The starting design was an 87-residue helical minibinder that sat across several strands and a loop of a T9SS type A sorting domain-containing protein from Bacteroidota. All structures were computed rather than measured, as was every judgement of an edit's effect on binding.

Target sequence: MSDPTTVTQTGIKDDNVAASSVIDEEVSFEIAAYPNPVDGILNVSVRGIEEVDAALYIMDLSGKLISIQEMKTTAVTVDMSSYASGTYMIRYKDVQGRTGSLKITRK

Starting design: DGFFYFYFKNGFSEDDFIEMVEFVKENLDELKDVYRDNIDNIDELFSEIRNNAEEILEYVKSPEVKKAAKEFLEIHDKIYKELKAEQ

Modelled complex:
Amino acid sequence: MSDPTTVTQTGIKDDNVAASSVIDEEVSFEIAAYPNPVDGILNVSVRGIEEVDAALYIMDLSGKLISIQEMKTTAVTVDMSSYASGTYMIRYKDVQGRTGSLKITRK
Amino acid sequence: DGFFYFYFKNGFSEDDFIEMVEFVKENLDELKDVYRDNIDNIDELFSEIRNNAEEILEYVKSPEVKKAAKEFLEIHDKIYKELKAEQ
């Protein structure tokens, strides 16, 4: 088995992409979102998992849960057009317990 | 509706809460901006945060989660007091 020498490089320094990579003994995957900053539709994608069954928890910096969105495919959209400007955490959590967190700036 | 009973009922676990607190700790300048943007209602903003953190401290038994909730409250209290002193 080859090492993941393809170190997840979430766009070499693409300012408009947020990404989180997890590497462990069983699974290596990446969650990414763009554009970041966003003023409308946020695209959220997962790489390294073929059958996605997850929730996206969207929280503001005060710790308030703003939204829970189902994610059943490797790519979904999140409508952030009504969100106030600020910083948000998006936490991916699937039915197998895999998690990842992203920092998203709503401009 | 942002209370932690609602979170846990919706699949948000104790580890997720701890991670959220760590996220806040990594973004203190932005949290200060939230308070500045709400300076006219800073007392209400802080009161909501305190009430949420106190609910966790009474509801949850995990020492690790309680520690995270105390840290969360301490962060908000410090920022609140700093900005009140600037008023």

The binder's Phe12, Met20 and Phe23 covered a hydrophobic patch formed by target Tyr57, Met59, Leu61 and Met89. Several binder helices surrounded the target loop from Asp60 to Leu65. Binder Asp16 formed salt bridges with target Arg91 and Lys93, as did binder Glu30 with target Lys103 and binder Glu48 with target Lys64. Each variant edited the template, the best binder so far, which initially was this design.

## Variant 1

Phenylalanine 12 to aspartate, asparagine 27 to aspartate and histidine 76 to tyrosine together ranked far worse. The binder took a different pose, with its Asp27 reaching target Arg91 and Ser101. Position 12 no longer covered target Tyr57 and Met59, a surface that probably suited an aromatic ring better than a charge.

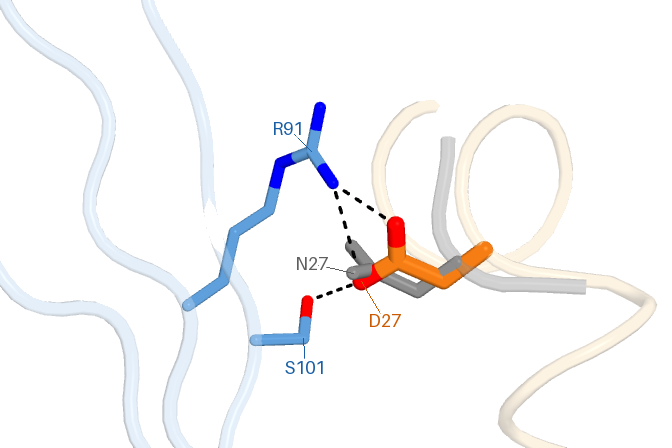
Asparagine 27 to aspartate near target Arg91 and Ser101, with the old binder laid onto the new pose (old side chain gray, new orange, target blue). The close-ups each come from a single predicted structure, whose polar contacts are dashed; some don't hold up in repeat predictions, and the text doesn't count them.

## Variant 2

Tyrosine 7 to tryptophan, phenylalanine 23 to methionine and valine 24 to leucine were predicted to impair binding greatly. Binder Tyr7 had hydrogen-bonded to the target loop's backbone, while the other two residues touched target Leu61. The variant could not be placed reliably, so its contacts offered no explanation.

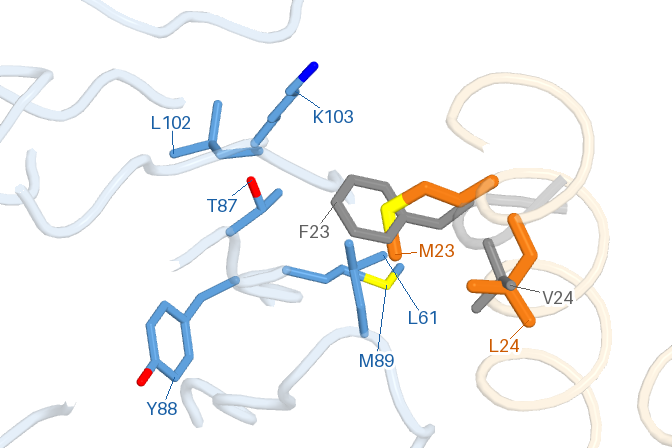
Phenylalanine 23 to methionine and valine 24 to leucine, laid onto the earlier pose near target Leu61 and Met89.

## Variant 3

With glycine 11 to aspartate, serine 13 to tyrosine and asparagine 27 to glutamine, the design ranked worse. Binder positions 11 and 27 kept their hydrogen bonds, but the bulky tyrosine lost serine's bond to target Lys93. That loss may have contributed, along with reduced packing on target Thr87 and Met89.

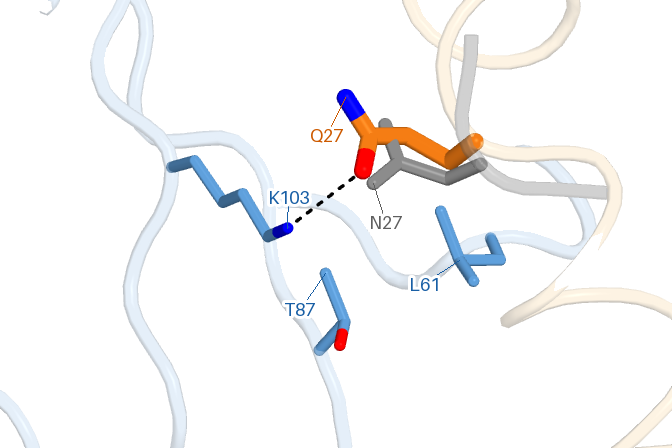
Asparagine 27 to glutamine beside target Leu61, Thr87 and Lys103.

## Variant 4

A variant combining methionine 20 to arginine, valine 24 to glutamate and glutamate 30 to leucine was predicted to bind far worse. No dependable pose emerged. Plausibly, the new charges were unwelcome against target Met59, Leu61 and Met89, and leucine could not replace the salt bridge to target Lys103.

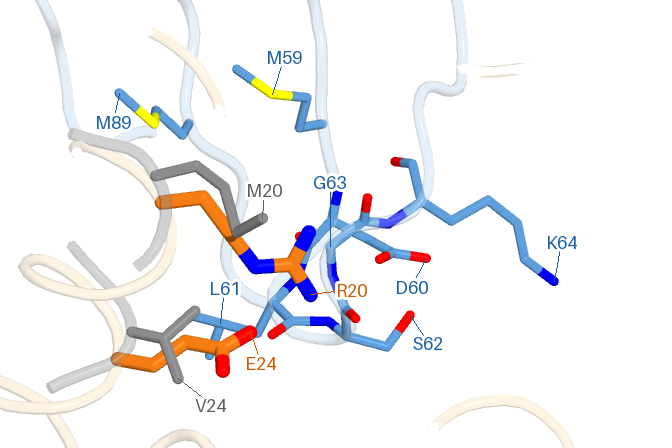
Methionine 20 to arginine and valine 24 to glutamate, laid onto the earlier pose near target Met59, Leu61 and Met89.

## Variant 5

Aspartate 15 to asparagine with leucine 31 to isoleucine ranked far worse. The aspartate had only grazed target Arg91, and isoleucine still met target Leu61. Binder Glu19 and Val24 lost some packing, but these small differences did not explain so large a drop.

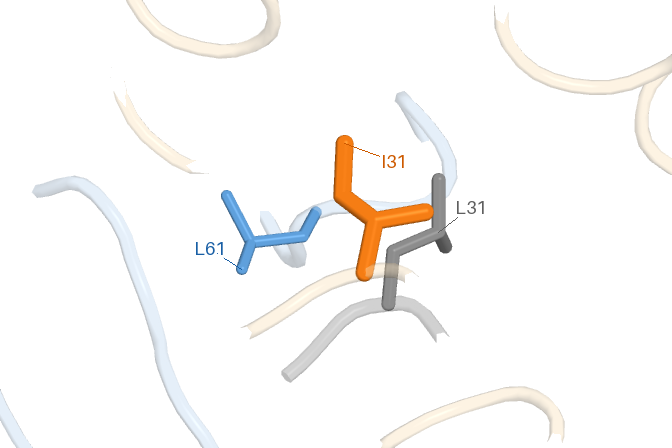
Leucine 31 to isoleucine beside target Leu61.

## Variant 6

Methionine 20 to threonine and phenylalanine 23 to tryptophan were predicted to impair binding. The short, polar threonine scarcely reached target Met59, Gly63 and Met89, probably leaving methionine's space underfilled. Tryptophan stayed on the hydrophobic patch but lost phenylalanine's contacts with target Thr87 and Lys103.

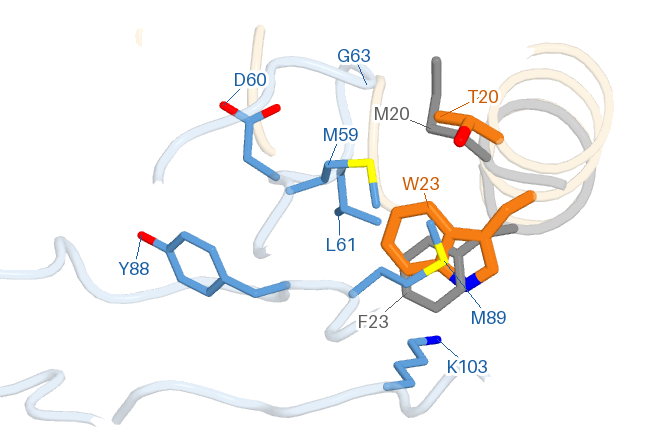
Methionine 20 to threonine and phenylalanine 23 to tryptophan near target Met59, Leu61 and Met89.

## Variant 7

After glutamate 19 to isoleucine and methionine 20 to proline, the design was predicted to bind much worse. The pose shifted, and both positions left target Met89. Proline lacks the backbone hydrogen that a helix relies on, so it may have distorted the binder's second helix.

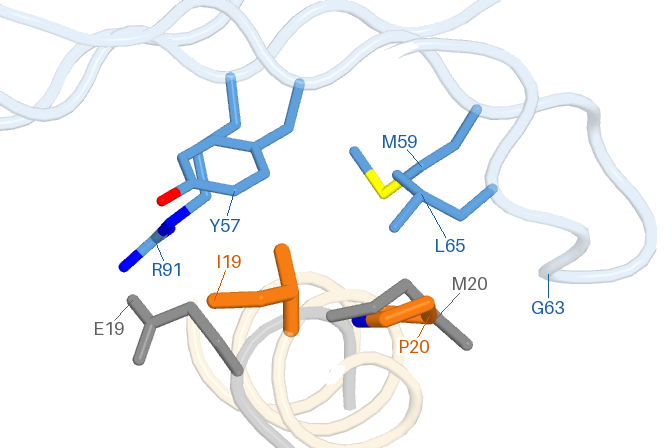
Glutamate 19 to isoleucine and methionine 20 to proline near target Tyr57 and Met59, with the old binder laid onto the new pose.

## Variant 8

Tyrosine 7 to glutamine, glycine 11 to alanine, methionine 20 to leucine and isoleucine 49 to glutamate ranked worse as a set. Glutamine let go of the target loop, alanine lost the backbone hydrogen bond to target Lys93, and leucine missed target Met59. Any of these losses could have mattered.

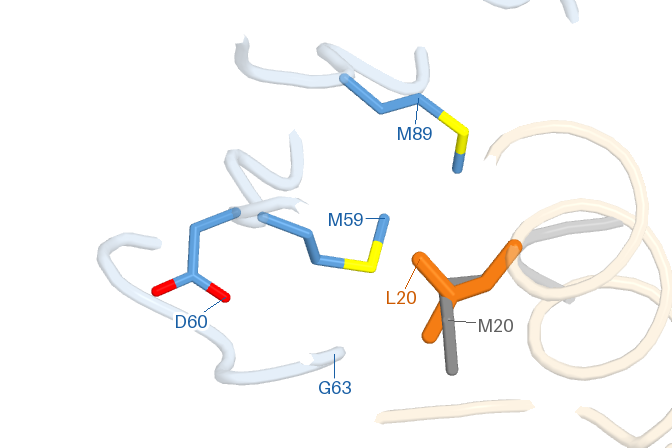
Methionine 20 to leucine near target Met59, Gly63 and Met89.

## Variant 9

Tyrosine 7 to leucine plus asparagine 27 to alanine was predicted to impair binding severely. Both new side chains kept hydrophobic contact, with target Leu65 and Leu61 respectively. Neither could supply the former hydrogen bonds to the target's loop backbone and Lys103, and the pairing left unclear which loss mattered more.

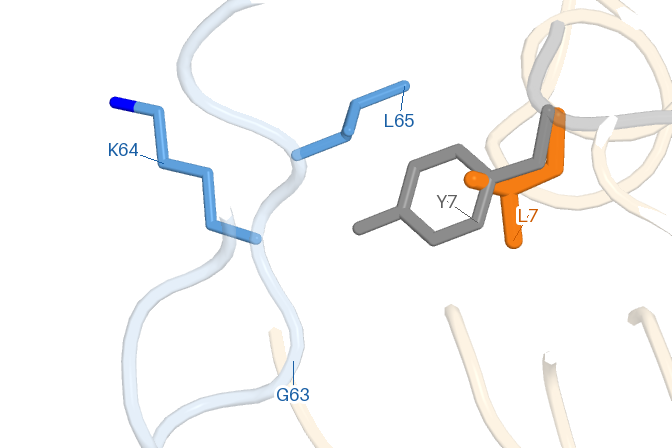
Tyrosine 7 to leucine beside target Gly63, Lys64 and Leu65.

## Variant 10

The design with asparagine 10 to tryptophan and glycine 11 to glutamine ranked far worse. Tryptophan still touched target Ile68 but lost the backbone hydrogen bond to target Tyr57. Glutamine preserved the backbone bond to target Lys93, although replacing a flexible glycine may have strained the binder's loop.

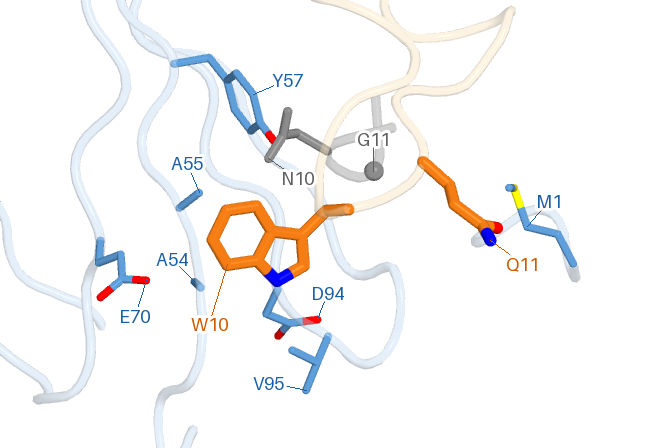
Asparagine 10 to tryptophan and glycine 11 to glutamine near target Tyr57 and Glu70, with the old binder laid onto the new pose.

## Variant 11

Phenylalanine 3 to tyrosine and methionine 20 to phenylalanine were predicted to improve binding. Binder Phe20 retained methionine's contacts with target Met59, Gly63 and Met89 and added Leu61, suggesting that the broad ring filled the patch more fully. Binder position 3, previously without a stable contact, now rested on target Lys64. Both edits entered the template.

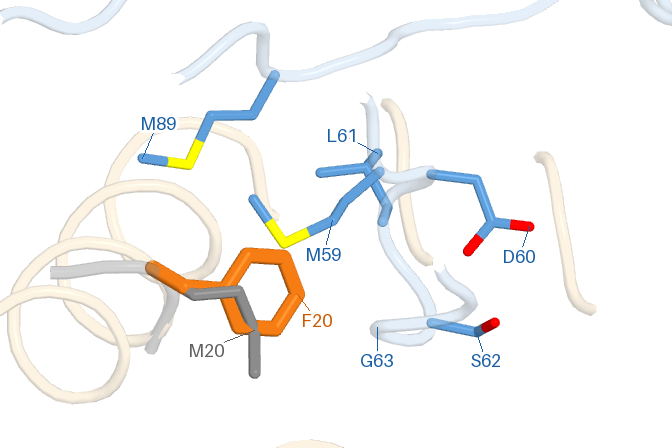
Methionine 20 to phenylalanine among target Met59, Leu61, Gly63 and Met89.

## Variant 12

Tyrosine 7 to leucine, glutamate 19 to valine and isoleucine 79 to alanine ranked better, and all were carried forward. Leucine gave up hydrogen bonds to the target loop but lay against the hydrophobic target Met59 and Leu65. Valine still touched target Arg91, and position 79 stayed off the interface. The same leucine had appeared in variant 9, so that drop may have reflected the loss of binder Asn27 or the different template.

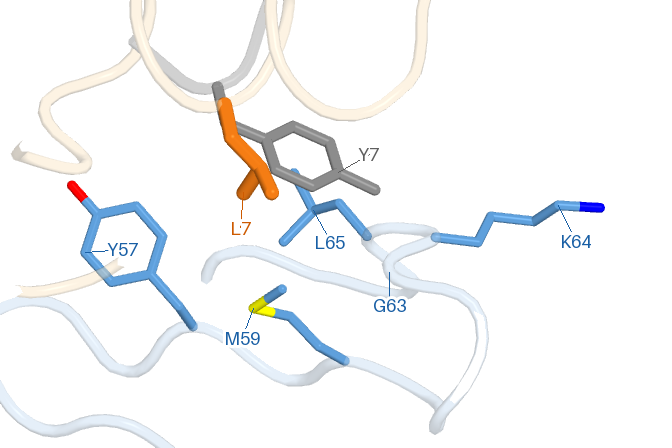
Tyrosine 7 to leucine near target Met59 and Leu65.

## Variant 13

With phenylalanine 8 to leucine, asparagine 10 to alanine, isoleucine 49 to valine and leucine 83 to valine, the design was predicted to bind better and became the template. Alanine kept the backbone hydrogen bond to target Tyr57, but none of these smaller residues gained a contact. The benefit may have been indirect: binder Tyr3 now hydrogen-bonded to the backbone of target Gly63, and binder Phe12 and Phe20 reached target Met89 and Asp60 respectively.

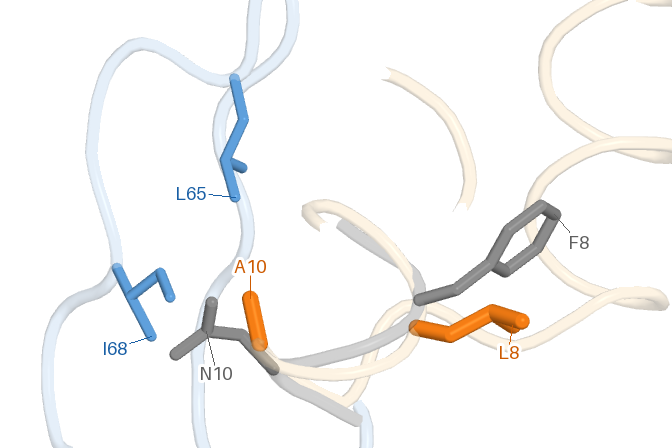
Asparagine 10 to alanine and phenylalanine 8 to leucine, shown with target Leu65 and Ile68.

## Variant 14

Tyrosine 3 to aspartate, leucine 7 to phenylalanine, serine 13 to isoleucine and phenylalanine 23 to leucine ranked far worse. Aspartate lost the hydrogen bond to target Gly63, and binder Leu23 fell short of target Thr87 and Tyr88. Binder Phe7 reached target Met59 while binder Phe20 lost it, suggesting disturbed central packing.

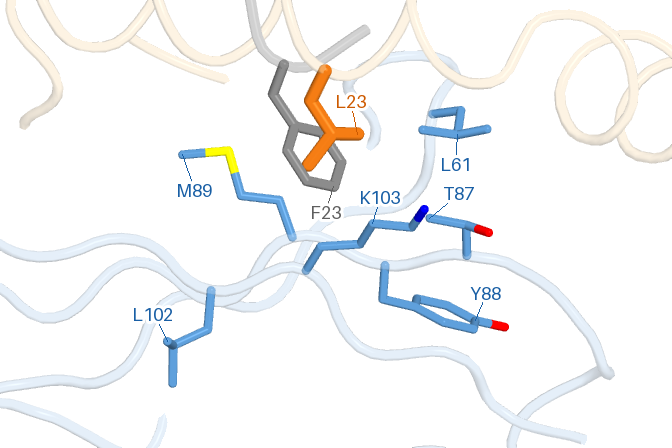
Phenylalanine 23 to leucine near target Leu61, Thr87, Tyr88 and Met89.

## Variant 15

Alanine 10 to methionine, leucine 31 to isoleucine and histidine 76 to arginine were predicted to impair binding. Each position kept its contacts, and methionine added target Leu65 and Ile68. Losses elsewhere may have outweighed this, since binder Phe6 left target Leu65 and binder Val34 left target Leu61.

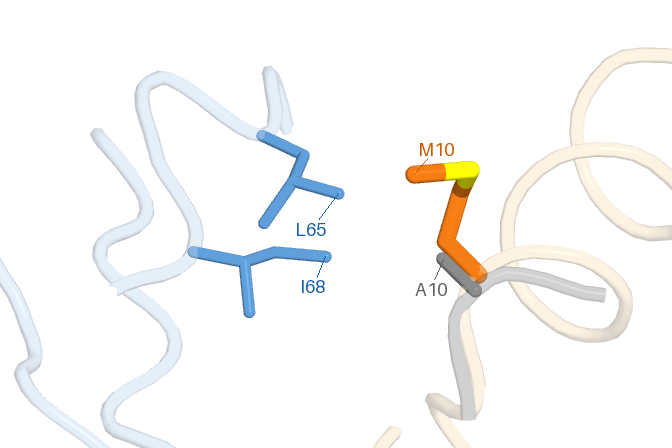
Alanine 10 to methionine beside target Leu65 and Ile68.

## Variant 16

Tyrosine 3 to histidine, phenylalanine 23 to threonine and asparagine 27 to lysine gave a design predicted to bind far worse. Histidine lost the hydrogen bond to target Gly63, and the small threonine retained only target Met89. Lysine lost the bond to target Lys103, perhaps because like charges repelled.

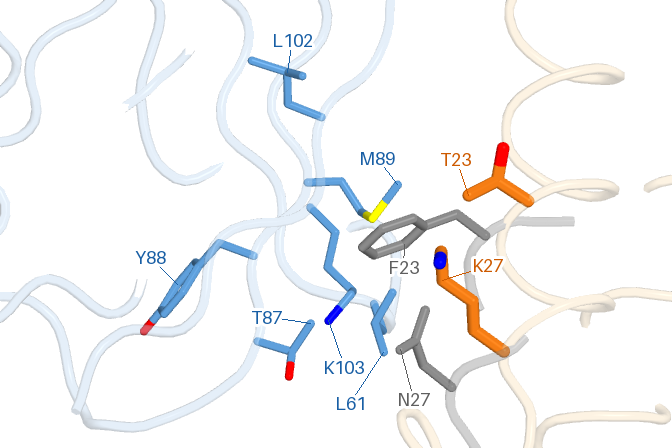
Phenylalanine 23 to threonine and asparagine 27 to lysine near target Leu61, Met89 and Lys103.

## What the predictions favored

Variant 13 was the best design and ranked far better than the start, carrying the edits of variants 11, 12 and 13.

Final design: DGYFYFLLKAGFSEDDFIVFVEFVKENLDELKDVYRDNIDNIDELFSEVRNNAEEILEYVKSPEVKKAAKEFLEIHDKAYKEVKAEQ

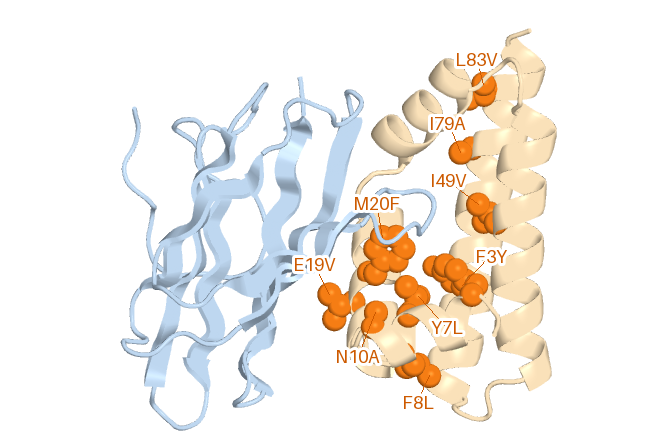
The final complex, with the target pale blue, the binder pale orange and side chains that differ from the start as orange spheres.

Because edits always came in groups, each position's preference remained an inference. The predictions favored phenylalanines at binder positions 12, 20 and 23, spread over target Tyr57, Met59, Leu61 and Met89. Around them, the hydrophobic binder Phe6 and Leu7 covered target Leu65, while binder Leu31 and Val34 enclosed target Leu61.

The favored rim was polar. Binder Tyr3 and His76 hydrogen-bonded to the target loop's backbone, binder Asn27 bonded to target Lys103, and the acidic binder Asp16, Glu30 and Glu48 matched the target's positive charges. Small residues sufficed at binder positions 10 and 11, which bonded through their backbones.

The predictions disfavored variants that put charge on the hydrophobic patch, placed proline or a short side chain at binder position 20, or replaced binder Gly11, Phe23, Asn27 or Leu31.